# Antibody side chains at the surface of a DUF2007 protein

The target is a DUF2007 domain-containing protein from Bacteroidota: MDLVTIRSFDSYIDANIILGRLQEEGIVCFLKDEYTATILSNAIGNIKLVVPENQAERAKELLQQFDGEQKLP

The starting antibody Fv, numbered sequentially along each chain: VH: QVQLQQSGPGLVKPSQTLSLTCAISGDSITKLGVWWNWIRQSPSRGLEWLGRIRYFLGWKNDYALSVKSRITINPDTSKNQFSLQLNSVTPEDTAVYYCARTSYNSEPGFDIWGQGTLVTVSS VL: DIQMTQSPSSLSASVGDRVTITCRASQTVYYNLAWYQQKPGKAPKLLIYAAELRASGVPSRFSGSGSGTDFTLTISSLQPEDFATYYCQQFNKGWTFGQGTKVEIK

A model of the two together, with the target as the first chain:
């Protein structure tokens, strides 16, 4: 079973909010930091949210649902 | 390399409070995506998760229902430690107590464990 | 509360044998399942996370499979150092462990 990236973040705070919401829905998910920079490096969209490939479609649907909630005025 | 070092007394009298401390090295108690857990193990009950703490926009605690009325887990950020207090203990609380890490930034599960502390509740 | 039931409670096997341990959840835990190895006097060691993924440093003879309610840990060729008790653990709702499976080497 492969892991697939369903979203990238440049902030661990934002990533942890989404991670927690997906976990509440039974999604196996965790964060991978592909760019383990030196102390001087900034986070630049390198935090990857990964899920098992057989949960990716459901996870993406949930993310779209969460995105719709954020756009309300 | 992350290590967890436990300390605390191994003998507690019934009705008193069990107190243990877990010192963290190689990681920060406030690291995002990381939870700090207490787990115990006894021959009669097996492995039993007791509770956890994390820092994310403030401190958050989760406790097992079986001990929720008696348990407290507190951080000490200045010492990079967290503690377990279990009130009103009985001999049924006799177990080996472990602290353990869960990191959603690596391999989810209890990936780092303390060495374990046998706590005996006896008169 | 999600109950985890392991089978068998214990087994004896010879070096080189294929060993299979099963774990059943009382309700779906999706892929939120881990397996641990514990040797006497030591803390458990994470073997498998997300039902099927090996933790770093775990030999390839260990594999996990399953989803939902039924899960399996397989040791493809048992080695003398694999004498231990194995636990499954769900982390979908709460954190509950199976009762353990003791593997004894003949």
């Amino acid at each position: 079973m492969d892991l697939v990236t369903i979203r990238s973040f440049d902030s661990y705070i934002d990533a942890n909010i989404i991670l927690g919401r997906l976990q509440e829905e039974g999604i196996v998910c965790f964060l991978k930091d592909e760019y383990t920079a030196t102390i001087l490096s900034n986070a630049i969209g390198n935090i990857k949210l990964v899920v098992p490939e057989n949960q990716a479609e459901r996870a993406k649907e949930l993310l779209q649902q969460f995105d719709g909630e954020q756009k309300l005025p | 390399q992350v290590q967890l070092q436990q300390s605390g007394p191994g003998l507690v009298k019934p009705s008193q409070t069990l107190s243990l401390t877990c010192a963290i090295s190689g990681d920060s108690i406030t690291k995002l995506g990381v939870w700090w857990n207490w787990i115990r193990q006894s021959p009669s009950r097996g492995l039993e998760w007791l509770g956890r703490i994390r820092y994310f926009l403030g401190w958050k605690n989760d406790y097992a229902l079986s001990v929720k009325s008696r348990i407290t887990i507190n951080p000490d950020t200045s010492k990079n430690q967290f503690s377990l207090q279990l009130n009103s203990v009985t001999p049924e609380d006799t177990a080996v107590y472990y602290c353990a890490r869960t990191s959603y930034n690596s391999e989810p599960g209890f990936d780092i464990w303390g060495q374990g502390t046998l706590v005996t509740v006896s008169s | 509360d999600i109950q985890m039931t392991q089978s068998p409670s214990s087994l004896s096997a010879s070096v080189g044998d294929r060993v299979t341990i099963t774990c059943r959840a009382s309700q779906t835990v999706y892929y939120n399942l881990a397996w641990y190895q514990q040797k006497p006097g030591k803390a458990p060691k994470l073997l498998i996370y997300a039902a099927e993924l090996r933790a770093s440093g775990v030999p390839s003879r260990f594999s996990g499979s399953g989803s939902g309610t039924d899960f399996t840990l397989t040791i493809s060729s048992l080695q003398p150092e694999d004498f231990a008790t194995y636990y499954c653990q769900q982390f979908n709702k709460g954190w509950t462990f199976g009762q353990g499976t003791k593997v004894e080497i003949k």

Every structure and binding outcome here is a computed prediction, and none comes from measurement.

## The VH loops and CDR-L1

The first variant is VH G33→I + VH Y104→I, in CDR-H1 and CDR-H3. The starting design is the baseline, and the model cannot place it reliably on the target, so neither original residue has known partners. Predicted affinity falls. The variant also lacks a dependable placement, so contacts cannot explain the loss, and both mutations are dropped.

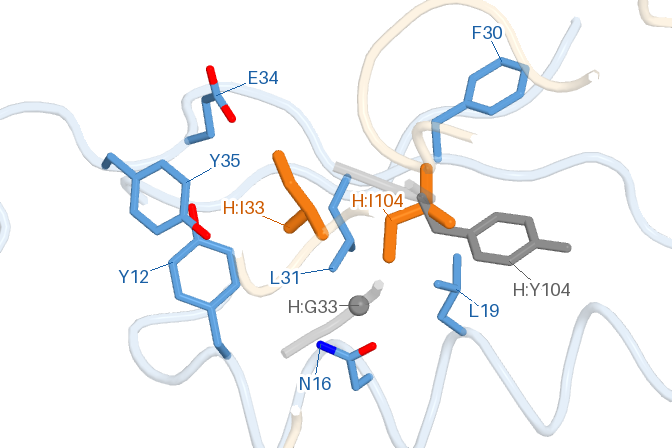
VH G33→I + VH Y104→I, with old side chains in gray, new ones in orange, and target residues including N16, L19 and L31 in blue. Throughout, dashed lines are the polar contacts of just the one model drawn; the description keeps to bonds found in a majority of the models.

VH F56→L + VH Y104→W replaces an aromatic ring in CDR-H2 and enlarges one in CDR-H3, again with no starting contacts to consult. By the model, this variant is less likely to bind. Its position remains unresolved, and either mutation could be responsible.

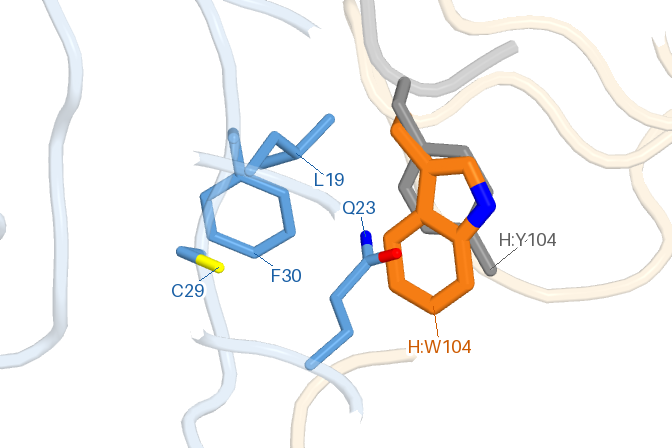
VH Y104→W with target L19, Q23, C29 and F30.

VL Y30→D exchanges a CDR-L1 tyrosine, whose partners are undefined, for a small acid. Predicted affinity stays about level, and the baseline stands. The aspartate grazes target G26, apparently too lightly to matter.

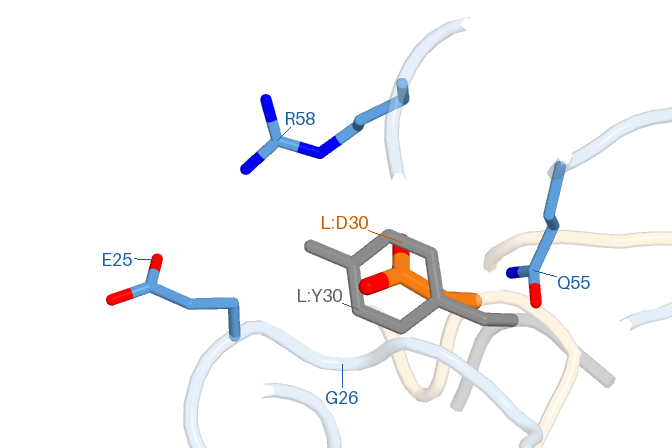
VL Y30→D with target E25, G26, Q55 and R58.

VH L32→Q puts a polar amide in CDR-H1, where the leucine has no assignable contacts. Predicted affinity drops, so leucine stays. The variant has no reliable placement either, but the result suggests that this position prefers a nonpolar side chain to an amide.

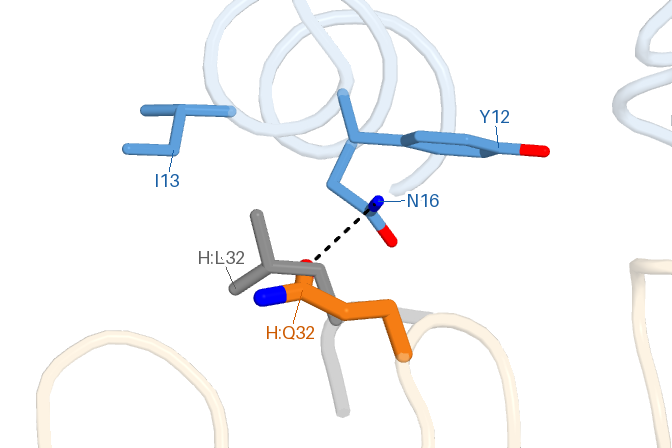
VH L32→Q with target Y12, I13 and N16.

## CDR-L3 and CDR-H1

VL N92→L makes the opposite kind of exchange, from amide to hydrocarbon, at a CDR-L3 position with no established partners. The model finds this variant more likely to bind, and it becomes the baseline. The complex now has a defined arrangement, with VL L92 resting against target G26. Glycine has no side chain to cover its backbone, so leucine may gain by fitting closely over this loop.

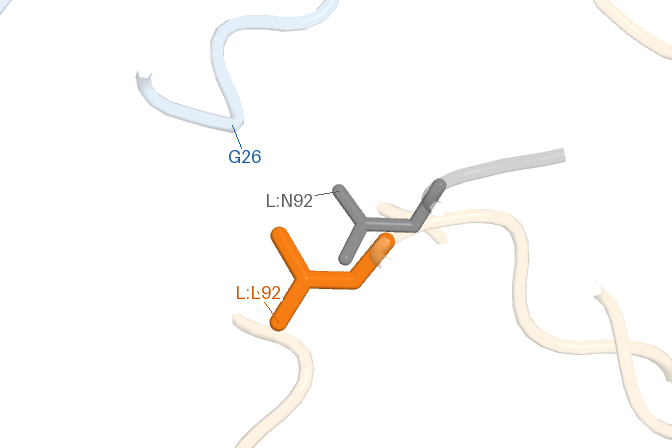
VL N92→L with target G26.

Next comes VH L32→Q + VL L92→V. In the baseline, VH L32 lies against target Y12 and I13, while VL L92 covers target G26. Predicted affinity falls sharply, and both leucines are retained. The model can no longer settle on a placement. Glutamine plausibly suits the hydrophobic helix patch poorly, in line with its earlier result, and valine may be too short to reach the loop, but their shares of the loss cannot be separated.

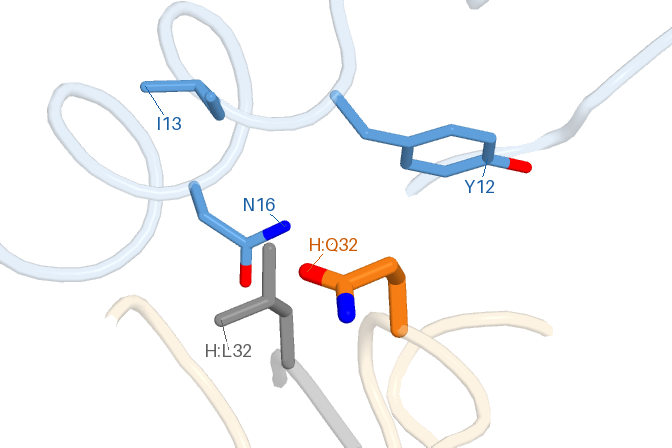
VH L32→Q beside target Y12, I13 and N16.

## CDR-H3 and CDR-H2

VH S106→T adds a methyl group to a CDR-H3 serine that only brushes target F30. Predicted affinity is essentially unchanged, and serine stays. Threonine skims target F30 and L31, probably burying too little surface to help.

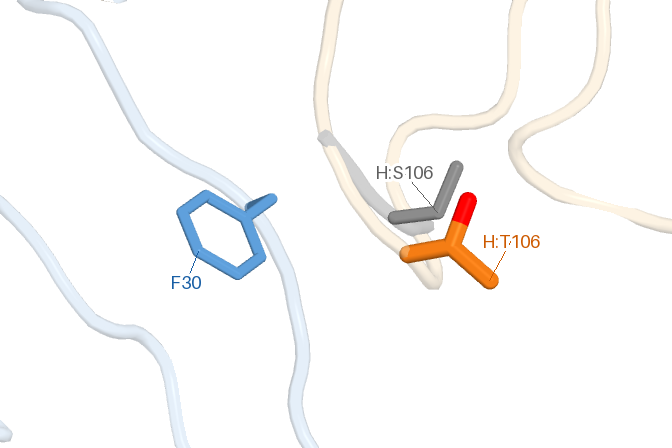
VH S106→T with target F30.

VH S103→D + VH S106→T repeats that mutation beside target F30 and adds an acid at VH 103, where serine has no lasting contact. The pair is about as likely to bind as the baseline, by the model, and is not kept. Aspartate finds no steady partner, and threonine meets target F30 as faintly as serine does.

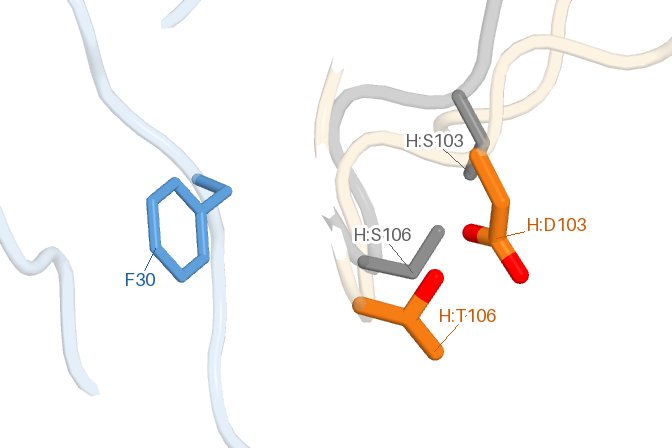
VH S103→D + VH S106→T with target F30.

In VH F56→L + VL V29→I, the outgoing phenylalanine sits against target N16 and I17, while the CDR-L1 valine makes no consistent contact. Predicted affinity rises greatly, and both mutations enter the baseline.

VH L56 now meets target I13 and N16, and its neighbor VH L57 gains a contact with I13. VL I29 stays out of steady contact, and VL F91 loses its packing against target V28. The smaller, branched leucine may let CDR-H2 settle more snugly on the helix, although VL I29 could contribute by shaping its own loop. VH F56→L also appears in an earlier losing pair and is never tried alone, so the credit here belongs to the combination.

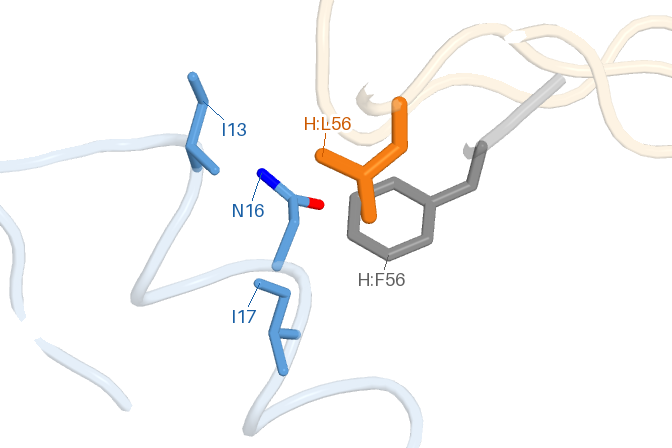
VH F56→L with target I13, N16 and I17.

## The margins of the interface

VH S103→D + VL K93→R changes a CDR-H3 residue and a CDR-L3 residue, neither in regular contact with the target. This variant is more likely to bind, by the model, and is carried forward as the baseline. Neither new side chain gains a steady partner, so contacts do not explain the improvement. VH S103→D is part of a neutral pair on the previous baseline, which does not establish that arginine alone is responsible here.

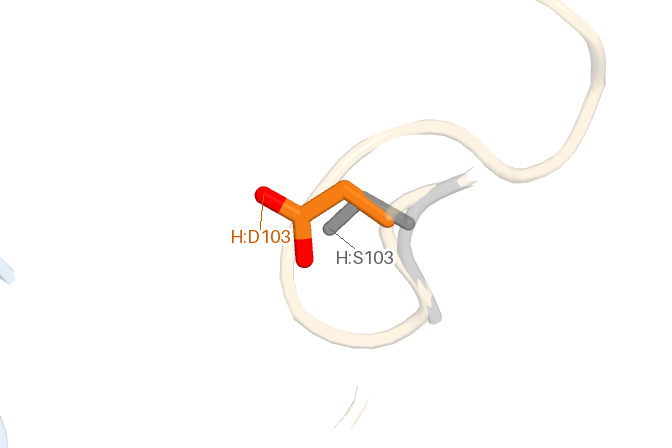
VH S103→D, with no target residue near enough to draw.

VH K60→T + VH S106→T removes a CDR-H2 charge that has no stable target partner and alters the serine now brushing target F30 and K32. Predicted affinity holds about steady, leaving the baseline as it is. VH T60 finds no partner either, and VH T106 lightly meets target F30 and L31. Both positions seem peripheral.

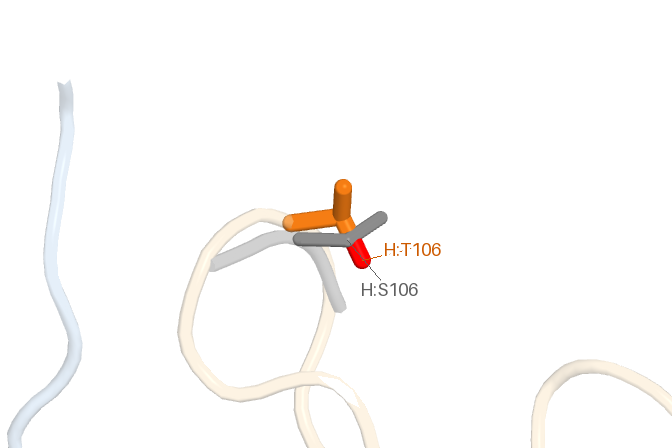
VH S106→T, with no target residue within drawing range.

VH E107→L + VL R54→L replaces charged residues in CDR-H3 and CDR-L2, neither of which holds a target contact. The result is a large fall in predicted affinity, and the pair is discarded. VH L107 presses against target F30, and VL A50 and VL F91 pick up target V28. However, the backbone hydrogen bond from VH G33 to target N16 disappears, as does the packing of VL Y31 against target M1. The Fv may shift, gaining hydrophobic contacts at the expense of more useful ones.

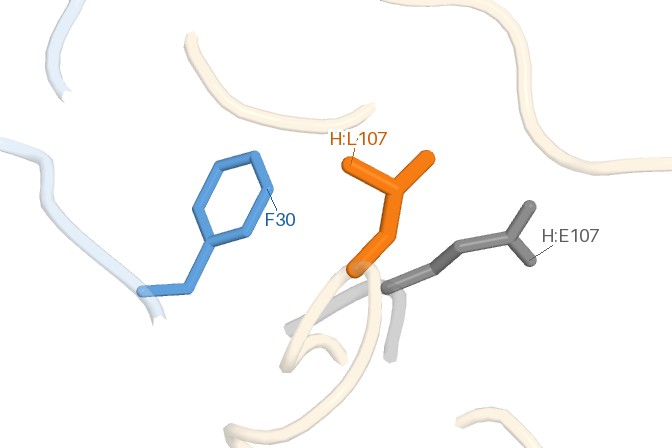
VH E107→L with target F30.

VL W95→L shrinks a CDR-L3 tryptophan that has no persistent contact with the target. The model sees little difference, and tryptophan remains. Leucine likewise stays out of steady contact, while VH L56 gains target I17 without evident benefit.

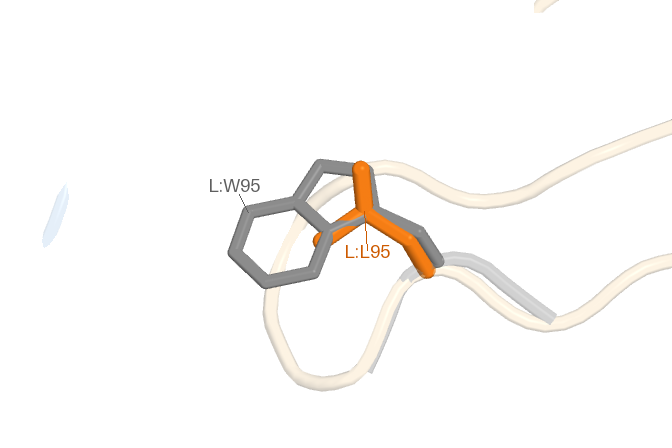
VL W95→L, with no target residue close enough to show.

VH E107→L is now made alone, removing the glutamate that has no regular target partner. Predicted affinity falls, and the baseline is kept. Leucine only grazes target F30. Glutamate may help through solvation or loop shape, although the contacts do not show this. The steeper fall of the earlier pair suggests that VL R54→L adds harm of its own in that combination.

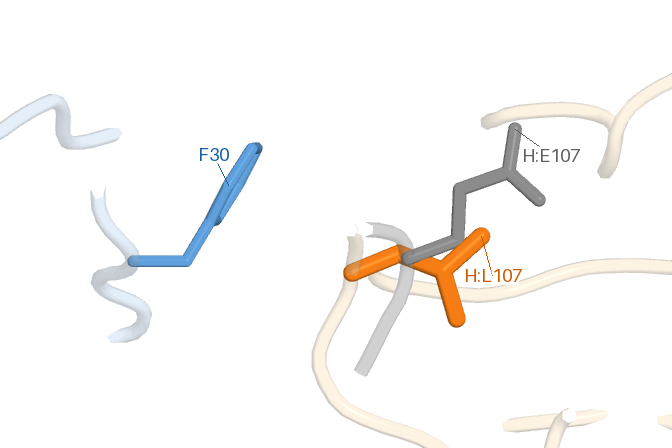
VH E107→L beside target F30.

## CDR-H1 and CDR-H2 at the target helix

VH L32→F + VH L56→P changes the leucine lying on target Y12 and I13 and the leucine lying on target I13 and N16. By the model, the variant is far less likely to bind, and it is set aside. No reliable arrangement of the complex remains. Phenylalanine may be too bulky, and proline may distort CDR-H2 by restricting its backbone, but neither is tested alone.

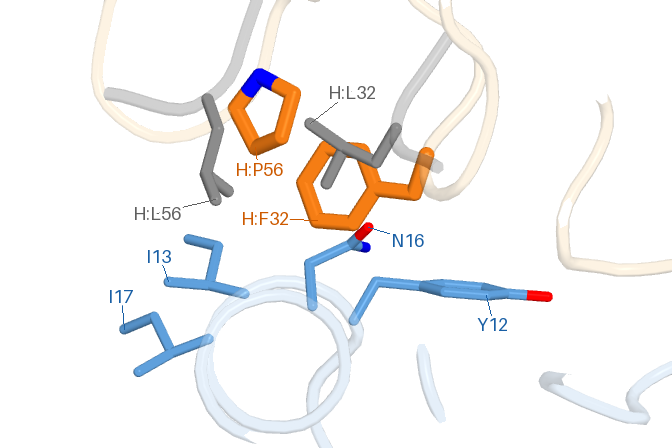
VH L32→F + VH L56→P with target Y12, I13, N16 and I17.

## The whole interface

The best design carries VH F56→L + VH S103→D + VL V29→I + VL N92→L + VL K93→R. Its predicted affinity is far above that of the start, and its interface is modelled with moderate confidence.

Its sequence is: VH: QVQLQQSGPGLVKPSQTLSLTCAISGDSITKLGVWWNWIRQSPSRGLEWLGRIRYLLGWKNDYALSVKSRITINPDTSKNQFSLQLNSVTPEDTAVYYCARTDYNSEPGFDIWGQGTLVTVSS VL: DIQMTQSPSSLSASVGDRVTITCRASQTIYYNLAWYQQKPGKAPKLLIYAAELRASGVPSRFSGSGSGTDFTLTISSLQPEDFATYYCQQFLRGWTFGQGTKVEIK

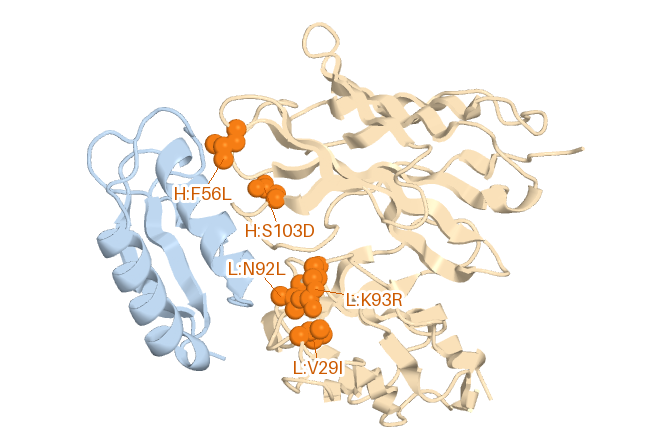
The final complex, with the target in pale blue, the binder in pale orange, and side chains that differ from the start as orange spheres.

At the target helix, the predictions favor medium-sized aliphatic side chains: VH L32 on target Y12 and I13, VH L56 on I13 and N16, and VH L57 on I13. VH G33 adds a backbone hydrogen bond to target N16. The ring of VH Y104 lies against target L19 and Q23, while its backbone hydrogen-bonds to that of target L31. Both pairs that replace this tyrosine lower predicted affinity.

On the target's strands, nonpolar surfaces meet: VH P108 and framework VL Y49 cover target F30, and VL L53 meets target L3. The loop at target G26 takes packing from VL Y30 and a hydrogen bond to its backbone from VL N32. Leucine is favored over asparagine at VL 92, although its contact with G26 is not among the main ones in the final model. VL Y31 lies against target M1, N54 and Q55 and hydrogen-bonds to N54, with VL E52 also against M1.

The predictions favor keeping these contacts, along with VL I29, VH D103 and VL R93, which arrive in successful pairs without steady contacts of their own. They argue against glutamine at VH 32 and leucine at VH 107 and, less directly, against phenylalanine at VH 32, proline at VH 56, valine at VL 92 and leucine at VL 54. In these models, hydrophobic side chains suit the helix and the G26 loop, while the charged VH E107 and VL R54 are best left in place.